The target is chromosomal protein MC1 from Halobacteria.

Target sequence: MVREDGKRNFVMLEDGEKTKQFTGEMPRQAALKAARRLDGYESYDSESDAEADPTEIRLLERGTDRVHIYHAWAWEDTAPNTKPGWMKENNVSSVMRGNVSKQRIEHTDT

Starting minibinder sequence: NKLSKKEKYKERKKIKKLAKKLDKKLVKYFDSLSDKEFKKEFKKIEKEFIKGLKKFFKKLGEKFTKSDEEWVEYFLENKGYSPNEIRNLIVKNL

Predicted structure:
Amino acid sequence: MVREDGKRNFVMLEDGEKTKQFTGEMPRQAALKAARRLDGYESYDSESDAEADPTEIRLLERGTDRVHIYHAWAWEDTAPNTKPGWMKENNVSSVMRGNVSKQRIEHTDT
Amino acid sequence: NKLSKKEKYKERKKIKKLAKKLDKKLVKYFDSLSDKEFKKEFKKIEKEFIKGLKKFFKKLGEKFTKSDEEWVEYFLENKGYSPNEIRNLIVKNL
């Protein structure tokens, strides 16, 4: 189901159960949003370490039978030293980074 | 040196139009790309958006620093924000 603004809706599946919804212009954006929800990212100081232990993310595109399968990983990285004036947050020393790898599209039978 | 309210509104509309155009490119062109193709094509979208932001800041008499660029890249590459979502954050708080 495509929103009026052209964004698409995705529902994350965990053990076949619908859980959280994410929007995005494409499924990779939804996957990145889901990756930001991964627990334990602070245990990895680099992308290569996090990438070795990926989590599978399954995103059902609403209004279709397509399930987008991504591998996702997240790690802690140093924030840039200077916060931009358009950001209201103070004293950000680290950030969570996430990345995803497209695996496949599966189709639901039901 | 200082822009009128009307001139600021015009510049905000220009960057909004660019950001929305780039959002639509994401919808239309990126669904089937491999990770390698995606990285290459998405970098082009990012570069075009950053170029537009630099122009917008300059017109407002504001500096667009390397830190601004790095944070925009972070939001795009790692947080799943679209150009228009980032534009909205910037305009609301600039």
């Amino acid at each position: 189901m495509v929103r009026e603004d052209g964004k698409r809706n995705f529902v994350m599946l965990e053990d076949g159960e619908k859980t959280k919804q994410f929007t995005g212009e494409m499924p990779r954006q939804a996957a990145l949003k889901a990756a930001r929800r991964l627990d334990g990212y602070e245990s990895y100081d680099s992308e290569s370490d996090a990438e070795a232990d990926p989590t599978e993310i399954r995103l059902l595109e609403r209004g279709t039978d397509r399930v987008h399968i991504y591998h996702a990983w997240a790690w802690e990285d140093t924030a840039p030293n200077t916060k931009p004036g358009w950001m209201k947050e103070n004293n950000v020393s680290s950030v969570m980074r996430g990345n995803v790898s497209k695996q496949r599209i599966e189709h639901t039978d039901t | 040196n200082k822009l009128s309210k009307k001139e600021k509104y015009k510049e905000r509309k220009k960057i909004k139009k660019l950001a929305k155009k780039l959002d639509k490119k994401l919808v239309k062109y990126f669904d089937s790309l491999s990770d390698k193709e995606f990285k290459k094509e998405f970098k082009k979208i990012e570069k075009e958006f950053i170029k537009g932001l630099k122009k917008f800041f300059k017109k407002l008499g504001e500096k667009f620093t390397k830190s601004d660029e790095e944070w925009v890249e972070y939001f795009l590459e790692n947080k799943g924000y679209s150009p228009n979502e980032i534009r909205n954050l910037i305009v609301k708080n600039l």

All structures and binding outcomes described here are computed predictions, not measurements.

## Mutant 1: F38→K/G80→D

The binder's F38, in helix 2, rests against target M26 and R28, while its loop residue G80 only grazes target Q29, L32 and K33. What happens when both become charged?

Result: The pair is predicted to impair binding severely, and no reliable complex emerges. Lysine may be repelled by R28, or aspartate may strain a loop that needs glycine's flexibility. The starting design remains the current lead.

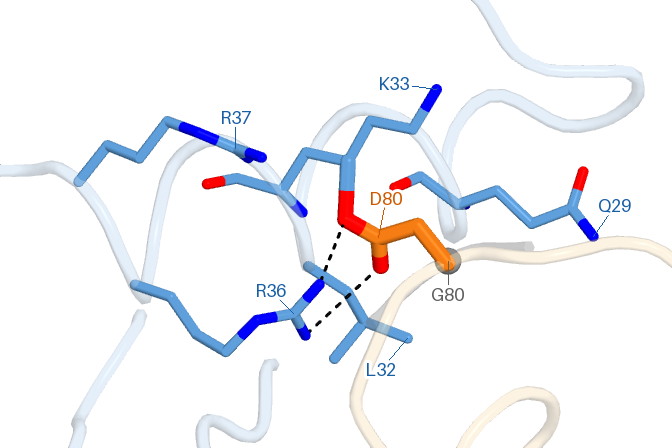
G80→D near target Q29, L32 and K33, with the old side chain gray, the new one orange and target residues blue, as in all the close-ups. In every panel, a dashed line is a polar contact in that particular model; the discussion ignores those that don't recur across predictions.

## Mutant 2: D68→S

In helix 3, the binder's D68 hydrogen-bonds to target W86. What does a smaller, neutral side chain do here?

Result: Predicted binding is greatly impaired, with no dependable placement of the binder. Serine is probably too short, and too weak an acceptor, to replace a carboxylate at the tryptophan's ring NH. D68 stays.

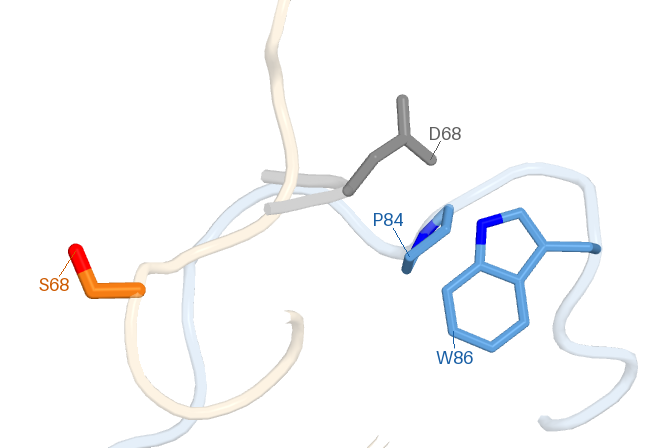
D68→S, laid onto the current lead's pose, beside target P84 and W86.

## Mutant 3: D31→E/F75→M

The binder's loop residue D31 forms a salt bridge with target R8, lies against P27 and hydrogen-bonds through its backbone to K102. Its F75, in helix 3, touches target M87. How do a longer acid and a flexible methionine fare?

Result: Together they are predicted to impair binding sharply, leaving the arrangement of the complex uncertain. This mutant alone cannot show which mutation is responsible, and it is set aside.

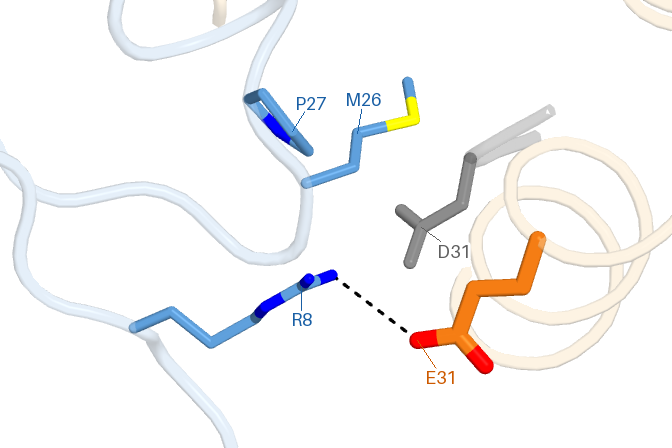
D31→E with target R8, M26 and P27.

## Mutant 4: F38→K

The binder's F38 lays its ring against target M26 and R28. What does lysine do on its own?

Result: This single mutation is predicted to impair binding drastically, again without a credible complex. Replacing a flat hydrophobic surface with a positive charge beside R28 is the likely cause. That is enough to account for mutant 1, so the effect of G80→D remains unknown. F38 is retained.

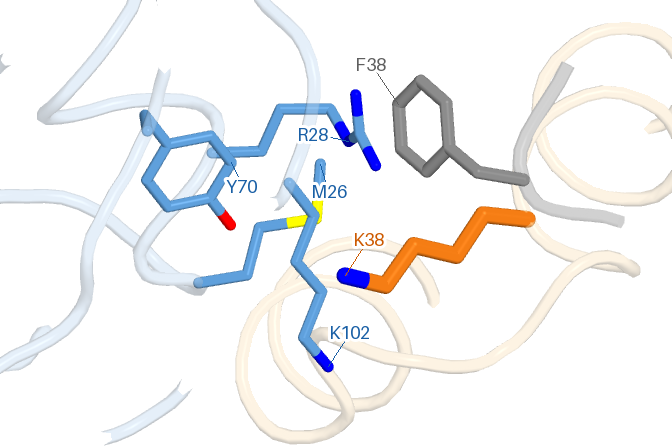
F38→K, laid onto the current lead's pose, near target M26 and R28.

## Mutant 5: D31→E

The binder's D31 engages target R8, P27 and K102. What follows from lengthening it by one methylene, with nothing else changed?

Result: Glutamate is predicted to improve binding, and this mutant becomes the current lead. E31 keeps the same partners. Elsewhere, binder E70 now meets target P80, and binder W71 hydrogen-bonds to the backbone of target N81. The extra reach may let the binder settle better while preserving the salt bridge. The outcome also points to F75→M, alone or in combination, as the problem in mutant 3.

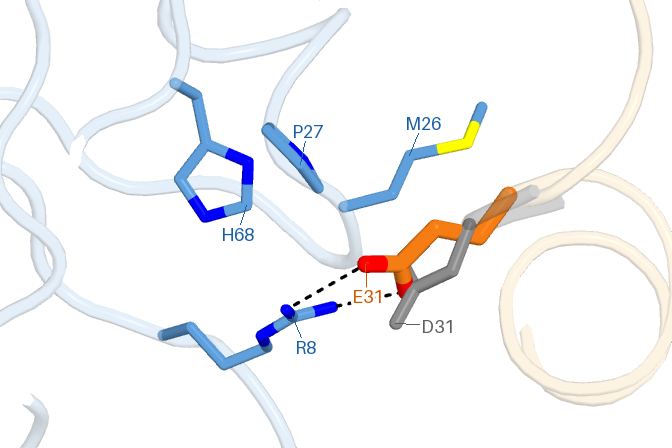
D31→E beside target R8, M26, P27 and H68.

## Mutant 6: W71→M/L89→Y

The binder's W71, in helix 3, spreads across target A79, P80, P84, W86, M87 and V95, and bonds to the N81 backbone. Its L89, in helix 4, touches target W86. What if the first shrinks and the second grows?

Result: The combination is predicted to impair binding, so the current lead stands. M71 loses A79, V95 and the hydrogen bond. Y89 keeps W86, reaches M87 and bonds to the K88 backbone, and binder F57 also meets W86. Losing the broad indole ring plausibly outweighs these gains, though neither mutation is tested alone.

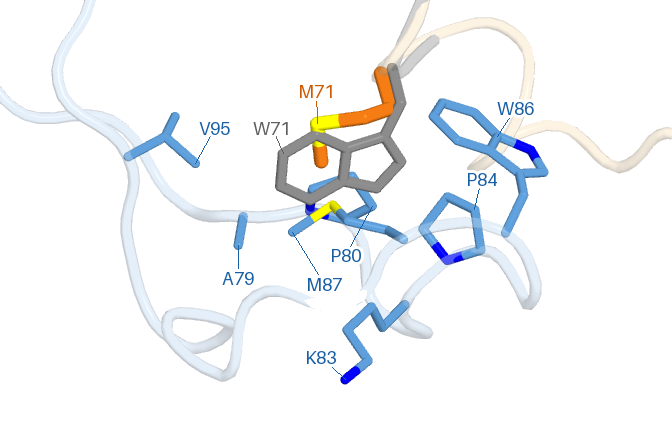
W71→M among target A79, P80, P84, W86, M87 and V95.

## Mutant 7: L26→M/F38→Y

The binder's L26, in helix 1, touches the target's M26, and its F38 touches that same methionine and R28. How do two conservative mutations around this patch perform?

Result: An improvement in binding is predicted, and both mutations enter the current lead. Each new residue keeps its predecessor's partners, so the contacts do not explain the gain. A pliable methionine may fit more closely, or tyrosine's polar edge may suit the neighbouring arginine.

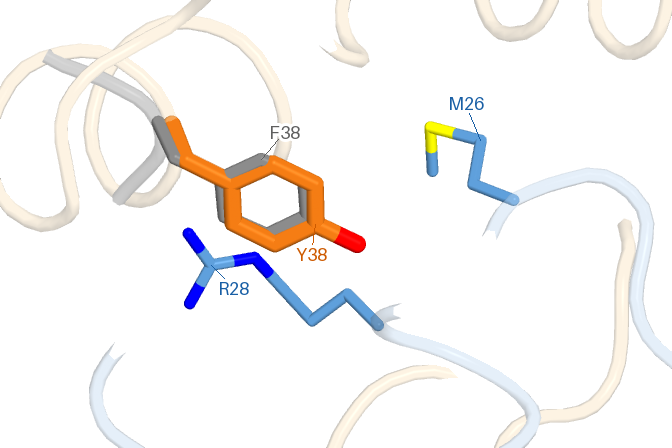
F38→Y against target M26 and R28.

## Mutant 8: E37→K

The binder's E37, in helix 2, has no lasting contact with the target. Does reversing its charge matter?

Result: Predicted binding is essentially unchanged. K37 also stays clear of the target, which probably makes its charge unimportant. The current lead keeps E37.

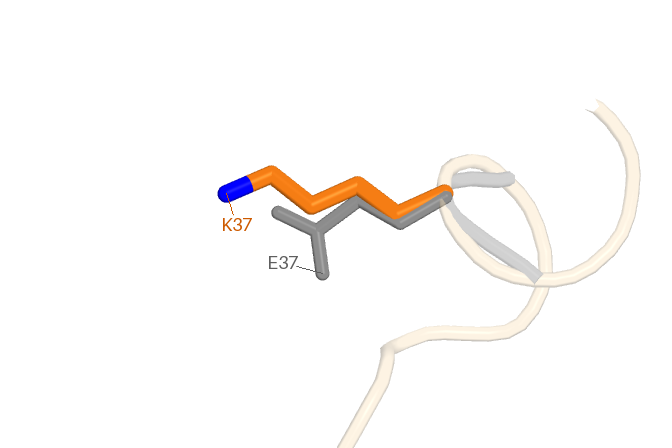
E37→K, with no target residue close enough to draw.

## Mutant 9: E31→K

The binder's E31 pairs with target R8 and also contacts P27 and K102. What does a charge reversal do at this position?

Result: Lysine is predicted to impair binding heavily, and the binder finds no convincing position. Aspartate and glutamate can both pair with R8, whereas lysine presumably turns that attraction into repulsion. E31 stays.

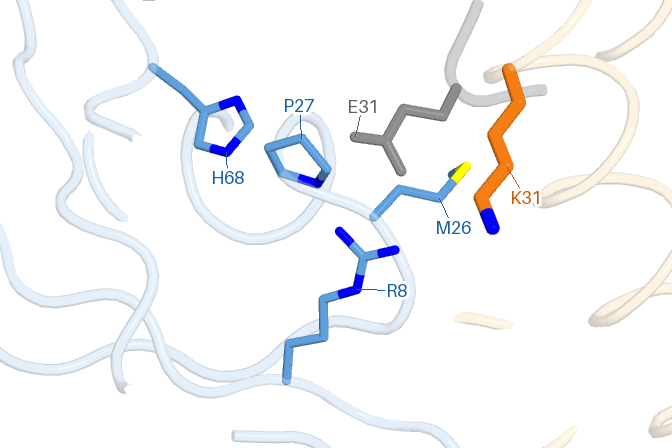
E31→K near target R8, M26 and P27.

## Mutant 10: D23→M/E85→D

In helix 1, the binder's D23 sits against target E25, acid beside acid. In helix 4, its E85 lies along target K7 and forms a salt bridge with it. What comes of neutralizing one and shortening the other?

Result: These mutations are predicted to improve binding, giving a new current lead. M23 still touches E25, without the like charge. D85 keeps the K7 salt bridge, although it is itself close to E25, and binder S82 gains a hydrogen bond to E25. Relief of repulsion at position 23 is a reasonable explanation, but the two contributions are not separated.

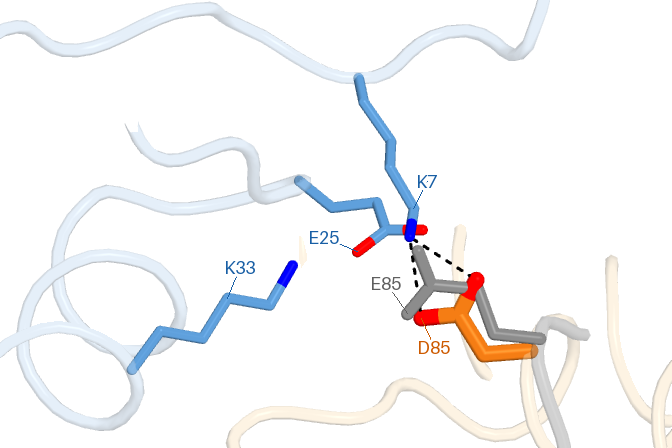
E85→D with target K7, E25 and K33.

## Mutant 11: F42→L/E69→R

In the current lead, neither F42 in helix 2 nor E69 in helix 3 touches the target consistently. What effect do a smaller hydrophobic residue and a reversed charge have?

Result: Binding is predicted to stay about the same, and neither mutation is kept. Both new side chains remain off the interface. Binder F30 comes against target M26, with no evident benefit.

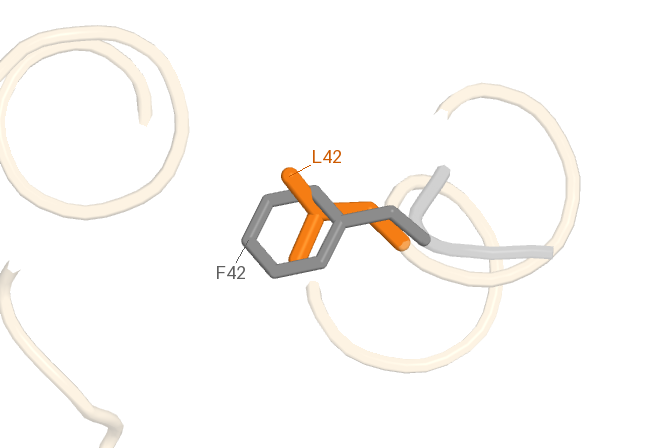
F42→L, with no target residue near enough to show.

## Mutant 12: V91→I

The binder's V91, in helix 4, makes no regular target contact. Does an extra methyl group make a difference?

Result: The prediction shows no appreciable change in binding. Isoleucine does not engage the target either, so the added bulk likely has nothing to grip. V91 remains.

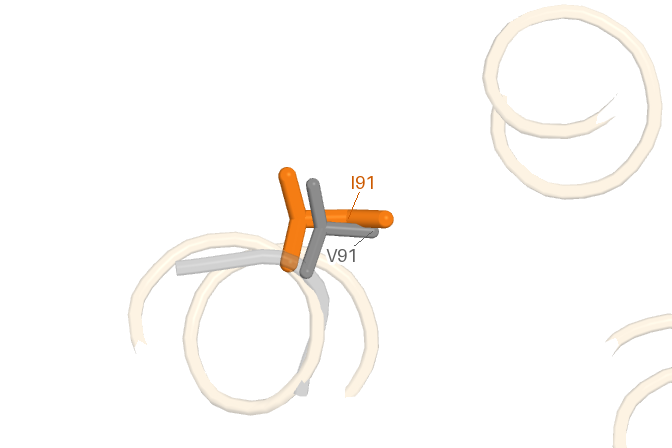
V91→I, with no target residue in drawing range.

## Mutant 13: K79→M

The binder's loop residue K79 lies against target R36, bringing positive charges together. What happens with an uncharged chain of similar length?

Result: Methionine leaves predicted binding much as it was and is not adopted. It keeps the R36 contact and removes the like charge. That repulsion may have been mild, perhaps because water screens it.

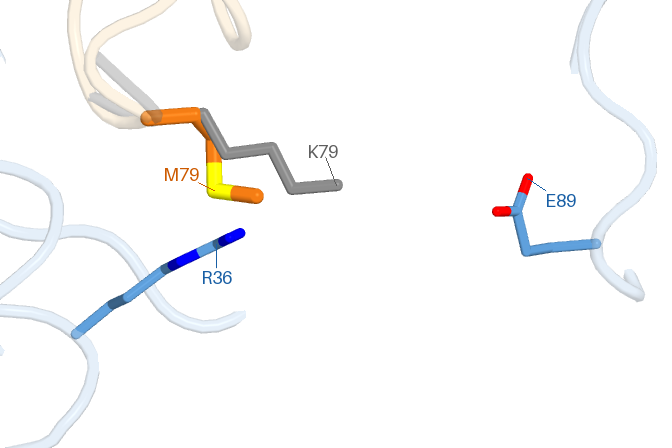
K79→M near target R36 and E89.

## Mutant 14: Y81→M/L89→M

The binder's loop residue Y81 just brushes target Q29, and its L89 leans on target W86. How does methionine serve at both positions?

Result: No real shift in binding is predicted, so the current lead carries on. M81 still skims Q29 and M89 still meets W86, suggesting that neither contact demands an exact shape.

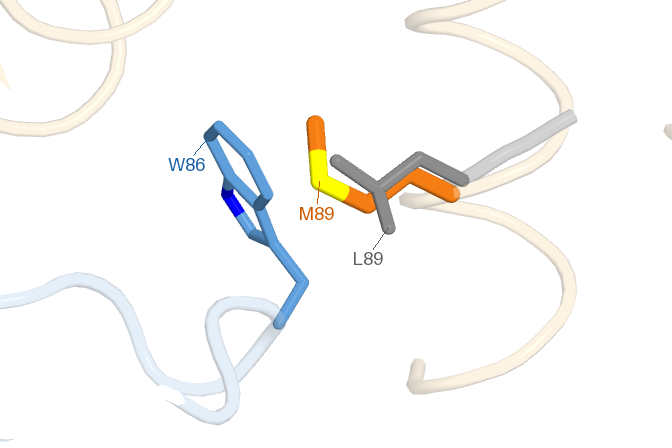
L89→M beside target W86.

## Mutant 15: K79→R/S82→A

The binder's K79 adjoins target R36, and S82, in the same binder loop, hydrogen-bonds to target E25. What follows from a bulkier positive group and the removal of a hydroxyl?

Result: Predicted binding holds roughly level, and the mutations are not carried forward. R79 keeps both the contact and the like charge with R36, while A82 only grazes E25 and Q29. The lost hydrogen bond appears dispensable, unless arginine compensates for it.

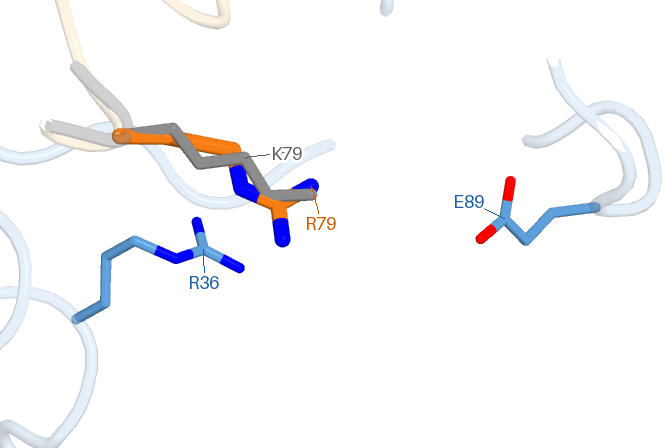
K79→R near target R36 and E89.

## Mutant 16: M23→L/Y38→F

The binder's M23 touches target E25, and its Y38 covers target M26 and R28. What do a branched chain and a return to phenylalanine bring?

Result: The pair is predicted to impair binding profoundly, yielding no trustworthy complex, and the current lead is unchanged. Earlier leads accommodate F38, which casts suspicion on leucine's fit beside E25. However, the tyrosine hydroxyl may matter in this background, and there are no modelled contacts to settle the question.

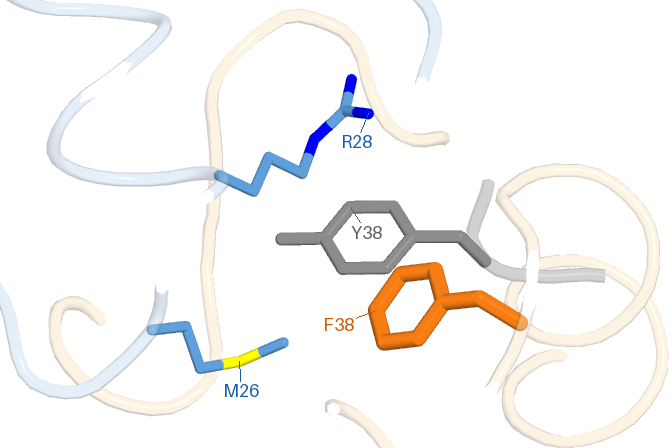
Y38→F beside target M26 and R28.

## What this target wants

The best design is mutant 10, carrying D23→M/L26→M/D31→E/F38→Y/E85→D. It is predicted to bind far better than the starting design, with a confidently modelled interface.

Final sequence: NKLSKKEKYKERKKIKKLAKKLMKKMVKYFESLSDKEYKKEFKKIEKEFIKGLKKFFKKLGEKFTKSDEEWVEYFLENKGYSPNDIRNLIVKNL

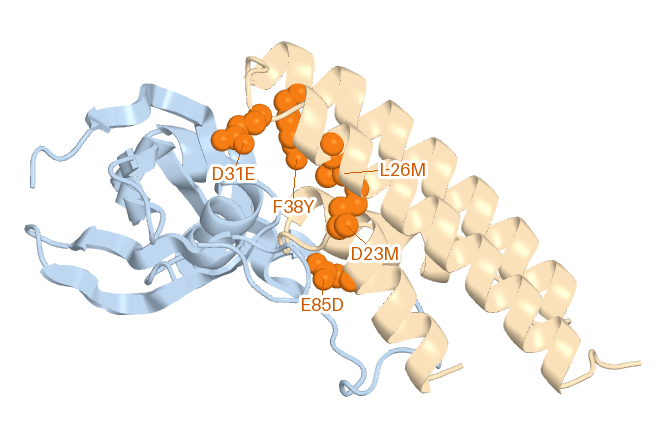
The final complex, with the target pale blue, the binder pale orange and side chains that differ from the start as orange spheres.

The predictions favor acids facing the target's basic residues. Binder position 31 needs one for R8, preferably glutamate, while D35 pairs with target R28 and D85 with K7. Around target E25, M26 and R28, they favor an aromatic ring at binder position 38, with the best model combining Y38 with methionines at 23 and 26.

On the target's loop around W86, the predictions favor aspartate at binder position 68 as a hydrogen-bond acceptor, a broad tryptophan at 71 and probably phenylalanine at 75 against M87. Binder Y74 and N78 add hydrogen bonds to the target backbone at M96 and G98, though neither is varied here.

The changes to avoid are lysine at binder position 31 or 38, serine at 68, and the pairing of L23 with F38. Replacing the rings at 71 or 75 with methionine also looks risky. The mutations tried at 37, 42, 69, 79, 81, 82 and 91, like methionine at 89, make little difference to predicted binding.